The target was a bacterial phage-related protein with the sequence: MKRIFFVDGSLADLQRFPLQARREAGYQLHRVQHGEMPFDWKPMPDVGMGVRELRIKDTERIYRILYIAKFKEAIYVLHCFQKKSQATNYHDLELAKKRYKSEVSRRKNDSEF

The starting design was a 66-residue minibinder with the sequence: DDVTNRRAIDIMQHFLEVETDDQGLLDRVKEIRRESDDPEEVIERIFEAAPGYLRKSPVLMLFFPQ

The site was mostly helical. It combined a hydrophobic patch (target F6, L11 and L14), a polar stretch (target Q20, R22, R23 and E24) and a surface where target G26 lay beside the rings of target Y27 and H30. Binder helix 1 ran from target Q20 to H30, helix 3 supplied a salt bridge to target R23, and helix 5 covered the hydrophobic patch. Below, residues belong to the binder unless assigned to the target. All structures and binding effects were computed, and none has been tested experimentally.

The first mutant was E40->V/L62->M. E40 in helix 3 formed the salt bridge with target R23, and L62 in helix 5 rested against target L11, L14 and R22. This form was predicted to grip the target less tightly, so the starting design was kept. The mutant could not be placed reliably. Valine cannot pair with arginine, and methionine may have fitted the patch less well, but the two effects were not separated.

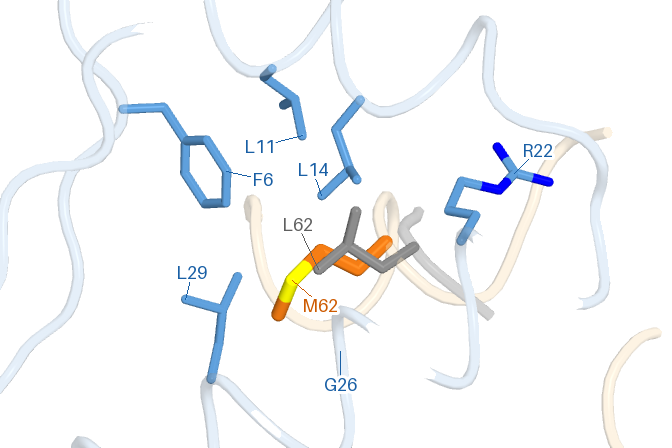
L62->M, with the old side chain in gray, the new one in orange, and target residues including L11, L14 and R22 in blue. Here and below, any dashes link polar atoms that lie close in one sampled model; the text counts only contacts that most of the models share.

R7->W/P58->R replaced a helix 1 arginine lying against target Y27 and a helix 5 proline seated on target F6 and L11. Predicted affinity worsened sharply, and no dependable binding geometry emerged. A charge on the hydrophobic patch was a plausible cause, although the bulky tryptophan may have contributed.

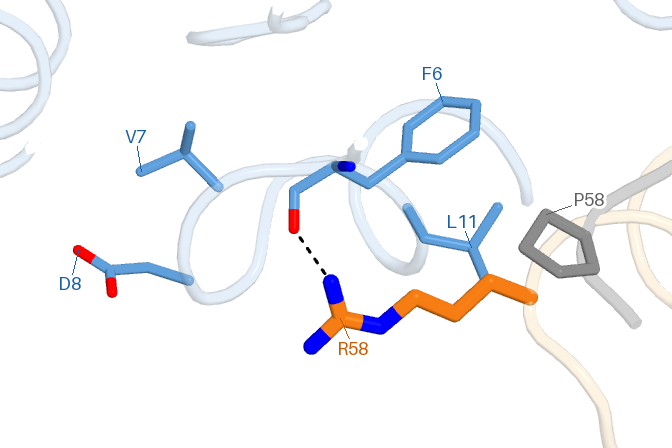
P58->R beside target F6, V7, D8 and L11.

D1->S/L60->M altered the N-terminal residue, which made a backbone hydrogen bond with target Q20, and a helix 5 leucine without steady target contact. The computed verdict was a gain, and this mutant became the best design so far. S1 kept the hydrogen bond and M60 made no lasting contact. Elsewhere, H14 reached target M1, while L62 lost its packing against target L11 and R22. These shifts did not readily explain the gain.

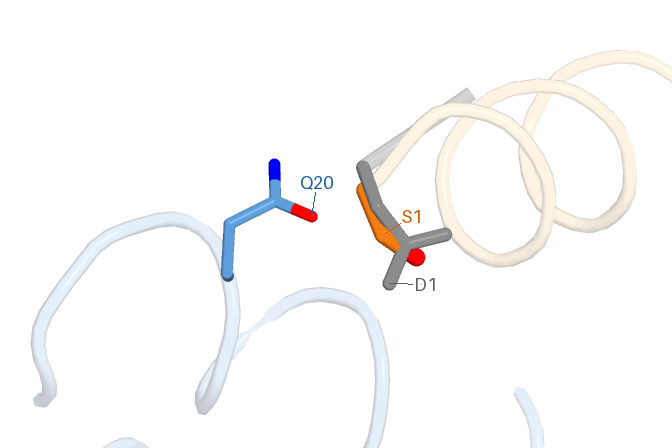
D1->S next to target Q20.

On that background, M61->W/P65->E changed two lightly engaged residues: M61 in helix 5 grazed target Q15 and R22, and P65 in the C-terminal loop grazed target L19 and R23. The modelled grip was much weaker, and the binder's position was uncertain. Tryptophan may have crowded the interface, or removing proline may have loosened the nearby backbone that bonded to target R22 and R23.

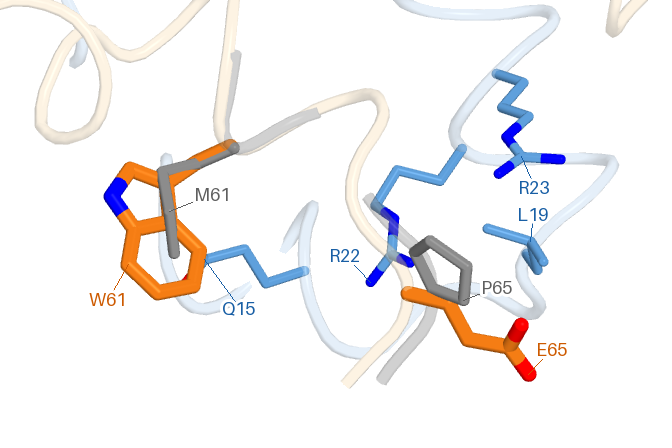
M61->W/P65->E with target Q15, L19, R22 and R23.

R7->Y/F63->H replaced the arginine on target Y27 and a helix 5 phenylalanine that lay against target R23 and G26, with a backbone hydrogen bond to the former. Predicted affinity worsened. Both new residues kept these contacts, V59 gained target I4, and H14 lost target M1. With the partners largely unchanged, the cost may have come from the smaller, more polar ring at position 63 or the missing charge at position 7.

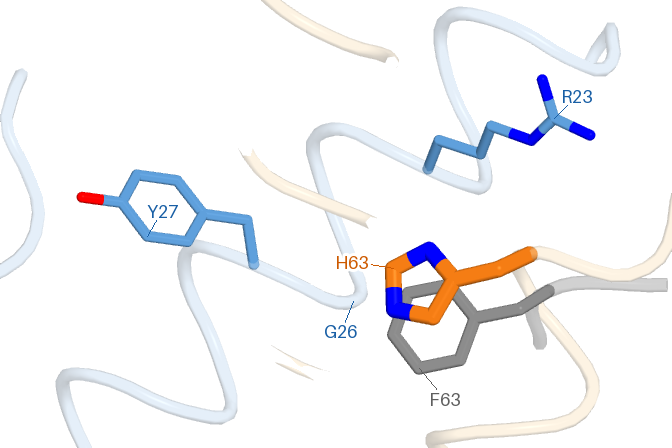
F63->H against target R23, G26 and Y27.

I11->L/H14->F modified helix 1, where I11 touched target Y27 and H30 and H14 touched target M1. The computed result was a loss. L11 retained both partners, and F14 lay on target H30 instead. New contacts joined T4 to target E24, R7 to target F39 and V59 to target G26. The added contacts thus brought no net benefit, and the cause of the loss was unclear.

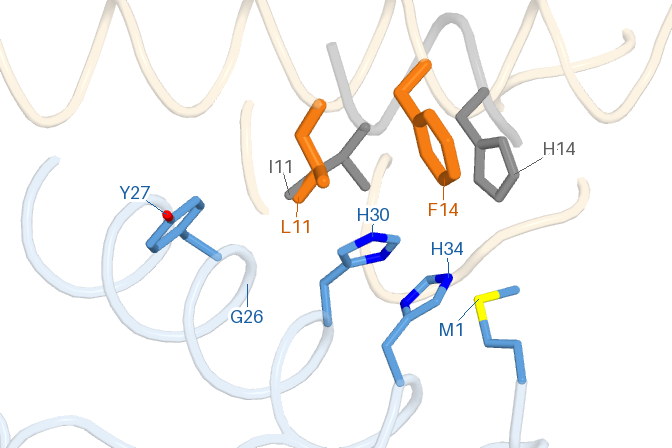
I11->L/H14->F near target M1, Y27, H30 and H34.

R7->V/I11->L/L62->F changed both helix 1 residues on target Y27, along with L62. In the best design so far, that leucine sat against target F6 and L14 and made a backbone hydrogen bond with target R22. This form was predicted to hold the target far less tightly and had no well-defined placement. Phenylalanine may have been too large for the leucine's space, and valine too short to lie along target Y27.

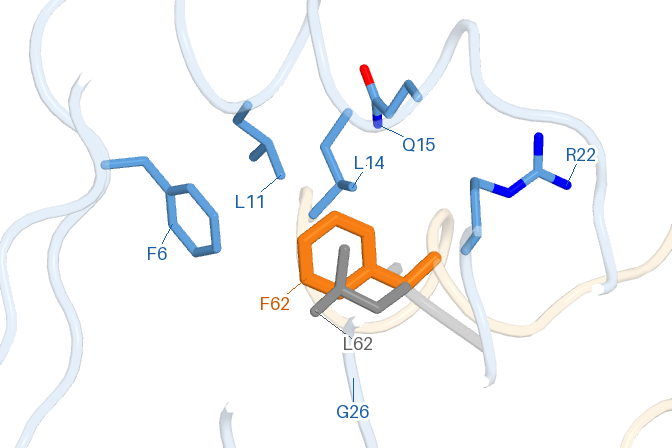
L62->F among target F6, L11, L14 and R22.

P58->F/F63->W/P65->M enlarged the proline on target F6 and L11, the phenylalanine on target R23 and G26, and the loop proline near target L19 and R23. Expected affinity fell steeply, and the new contacts could not be assigned. The larger rings may have overfilled the interface, while the loss of both prolines may have altered the backbone around helix 5.

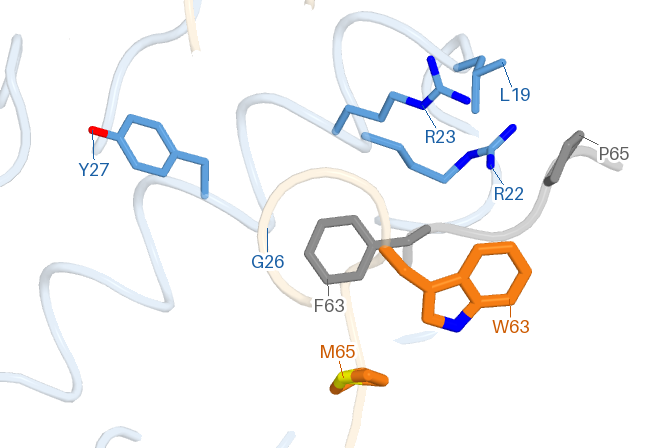
F63->W and P65->M with target L19, R22, R23, G26 and Y27.

The single substitution L62->A shortened the side chain that met target F6 and L14. The calculations returned a large loss, with no trustworthy bound arrangement. Here the effect belonged to one position. Alanine can make the same backbone hydrogen bond, so the likely cause was the loss of leucine's hydrophobic packing.

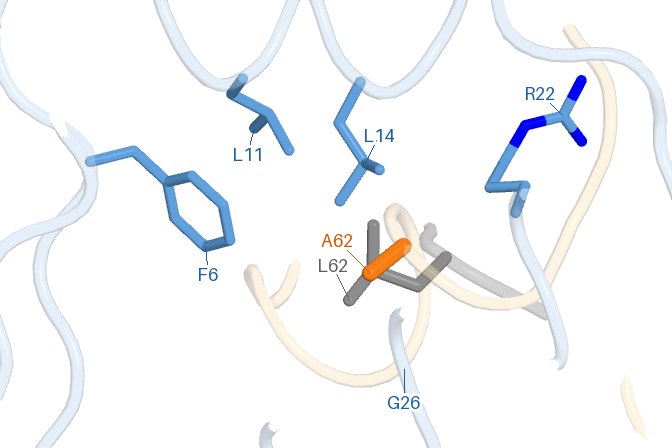
L62->A facing target F6, L11, L14, R22 and G26.

Q66->Y replaced the C-terminal glutamine, which only brushed target R22. The tyrosine form was predicted to grip much less tightly. Y66 found no stable partner, and N5 lost its hydrogen bond to target Q20, although L62 regained target L11. The lost bond may have contributed, but these modest changes did not account for so large an effect.

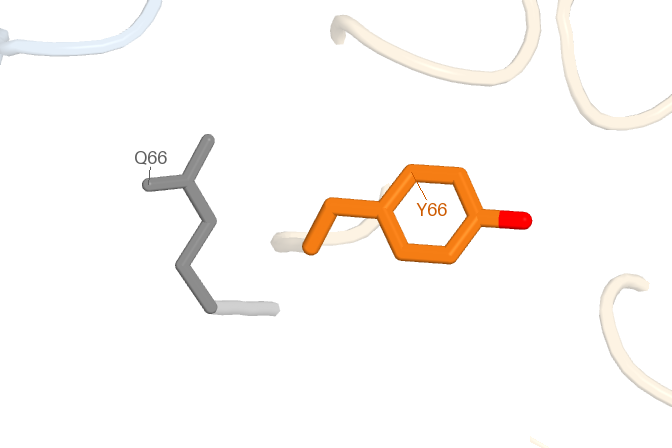
Q66->Y, with the old binder superimposed on the new pose and no target residue near enough to draw.

S1->Y/R7->V/I11->N changed the residue bonded through its backbone to target Q20, the arginine on target Y27, and the isoleucine on target Y27 and H30. Modelled affinity dropped greatly, and the complex was too uncertain to interpret. A short valine and a polar asparagine probably covered the target's rings poorly, though an effect of Y1 could not be excluded.

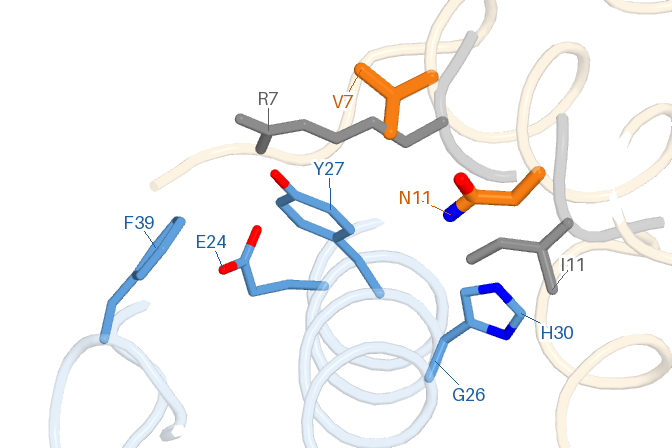
R7->V and I11->N near target E24, Y27, H30 and F39.

E19->D/L62->E shortened a helix 1 glutamate in marginal contact with target R3 and replaced the leucine on target F6 and L14. The computed verdict was a heavy loss, and no reliable pose was found. Burying a carboxylate among hydrophobic residues is costly, which made E62 the likelier cause, consistent with the alanine result at that position.

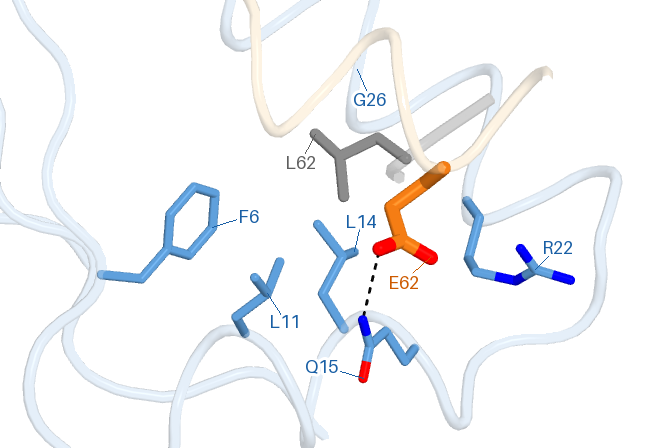
L62->E among target F6, L11, L14 and R22.

E40->M/P65->T replaced the salt-bridge partner of target R23 and the loop proline that skimmed target L19 and R23. This form was expected to bind far more weakly, and its orientation was unresolved. Loss of the charge pair and a more flexible loop were both plausible reasons. Each position had featured in an earlier loss, but neither had been changed alone.

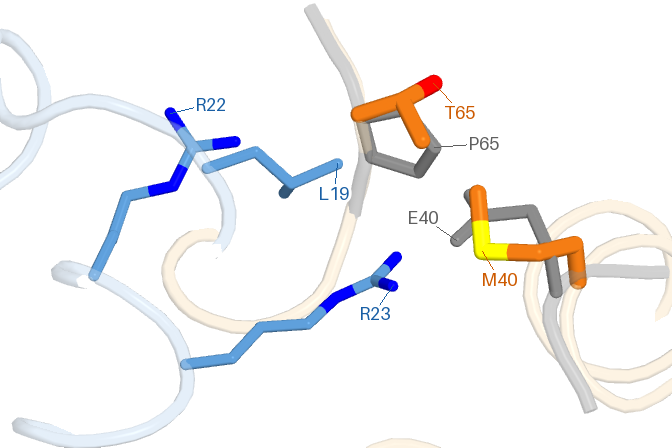
E40->M/P65->T around target L19, R22 and R23.

F64->Y added a hydroxyl to the loop residue after helix 5, which made a backbone hydrogen bond with target R22. Predicted affinity improved greatly, and this mutant became the best design so far. Y64 kept the backbone bond. T4 gained a hydrogen bond to target E24, V59 settled against target I4 and G26, and H14 left target M1. The hydroxyl had no evident partner on the target, so it may have acted indirectly by adjusting how the binder sat.

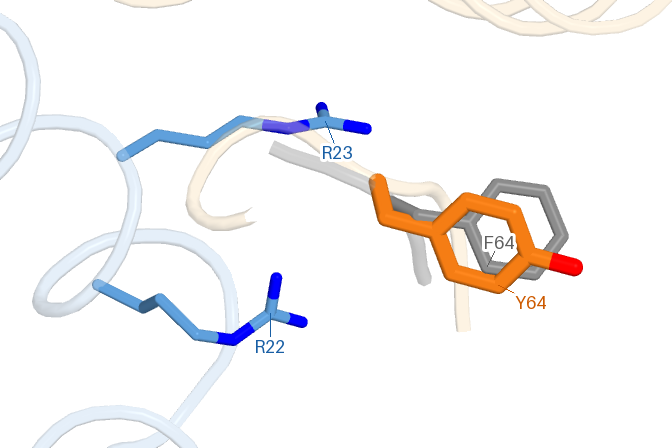
F64->Y beside target R22 and R23.

I11->A/E19->A/E40->D was built on the Y64 design, in which I11 touched target Y27 and H30, E19 had no persistent contact, and E40 paired with target R23. The modelled outcome was a gain, and all three substitutions were carried forward. A11 touched only target H30, A19 stayed free, and D40 preserved the salt bridge. R7 gained a salt bridge with target E24, while T4 met target Q20 and A8 met target R23. Shorter side chains may have let helix 1 sit closer, but no single substitution could be credited.

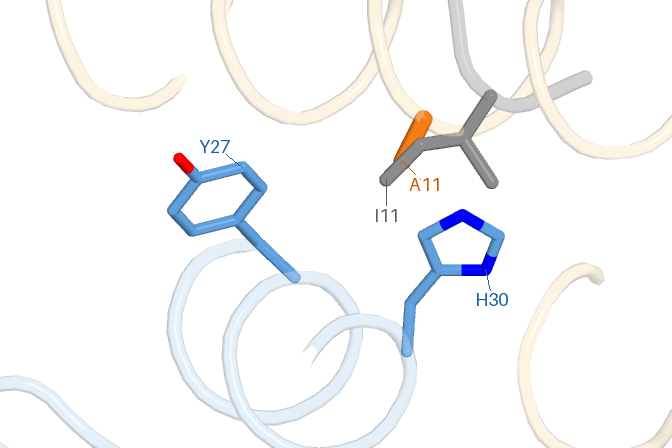
I11->A opposite target Y27 and H30.

S1->N/F63->D changed the terminal residue bonded to target Q20 and the phenylalanine that now lay across target R23, G26 and Y27. The predicted grip was far looser, and no credible complex was obtained. Although aspartate can pair with arginine, it probably could not replace a ring covering the flat surface at target G26. The share due to N1 was unknown.

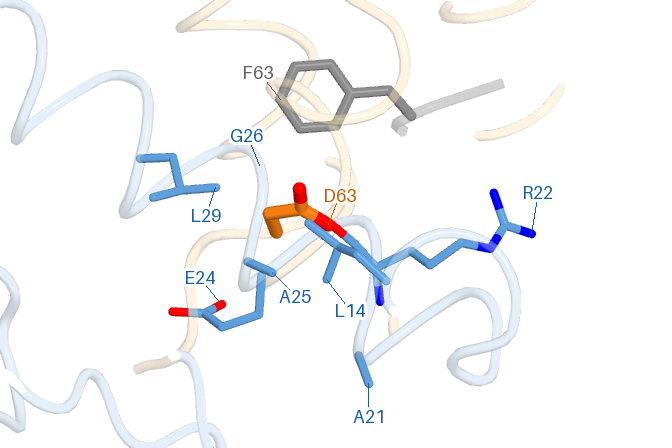
F63->D, with the mutant superimposed on the earlier design's pose, near target R22, E24, A25 and G26.

V18->D/D40->E/Y53->E altered a helix 1 valine that grazed target H34, the aspartate paired with target R23, and a helix 4 tyrosine without steady target contact. Computed affinity worsened markedly. D18 touched target M1 and E40 kept the salt bridge, but T4 lost its packing on target Q20, R7 its salt bridge with target E24, and A8 its contact with target R23. These same contacts had appeared alongside D40, suggesting that the shorter acid favored them. The new charges at positions 18 and 53 could also have disturbed the binder.

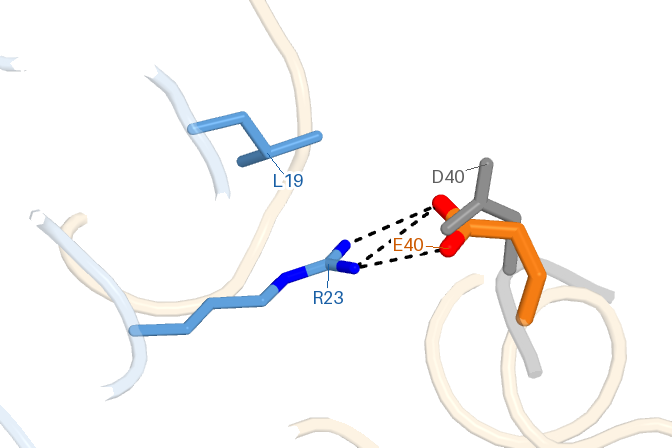
D40->E with target L19 and R23.

The best design overall carried D1->S/I11->A/E19->A/E40->D/L60->M/F64->Y and was predicted to bind far better than the starting design, with a confidently modelled interface. Its sequence was: SDVTNRRAIDAMQHFLEVATDDQGLLDRVKEIRRESDDPDEVIERIFEAAPGYLRKSPVMMLFYPQ

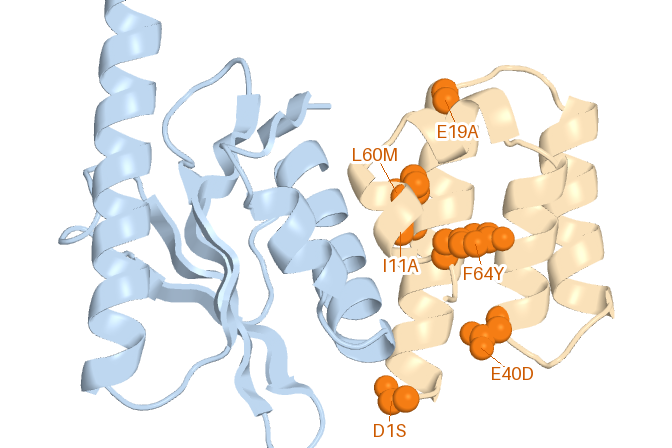
The final complex, with the target in pale blue, the binder in pale orange, and side chains that differ from the start as orange spheres.

The predictions favored a binder that combined closely fitted hydrophobic packing with polar bonds around target R22 and R23. In helix 5, this meant P58 on target F6 and L11, V59 on target I4 and G26, L62 against target L14, and F63 across target R23, G26 and Y27. Backbone hydrogen bonds from positions 62 to 64 held the two target arginines. Single substitutions gave the clearest preferences: leucine over alanine at 62, tyrosine over phenylalanine at 64, and glutamine over tyrosine at 66.

On the polar side, the models favored an acid at position 40 to pair with target R23, with aspartate in the best combination. In helix 1, that combination had T4 and N5 hydrogen bonding to the polar stretch, R7 spanning target E24, Y27 and F39, and a small A11 beside H14 at target H30. The predictions argued against adding charge or bulk at positions 58, 62 and 63, neutralizing position 40, and replacing R7 or P65, although these cautions rested on mutants with several substitutions.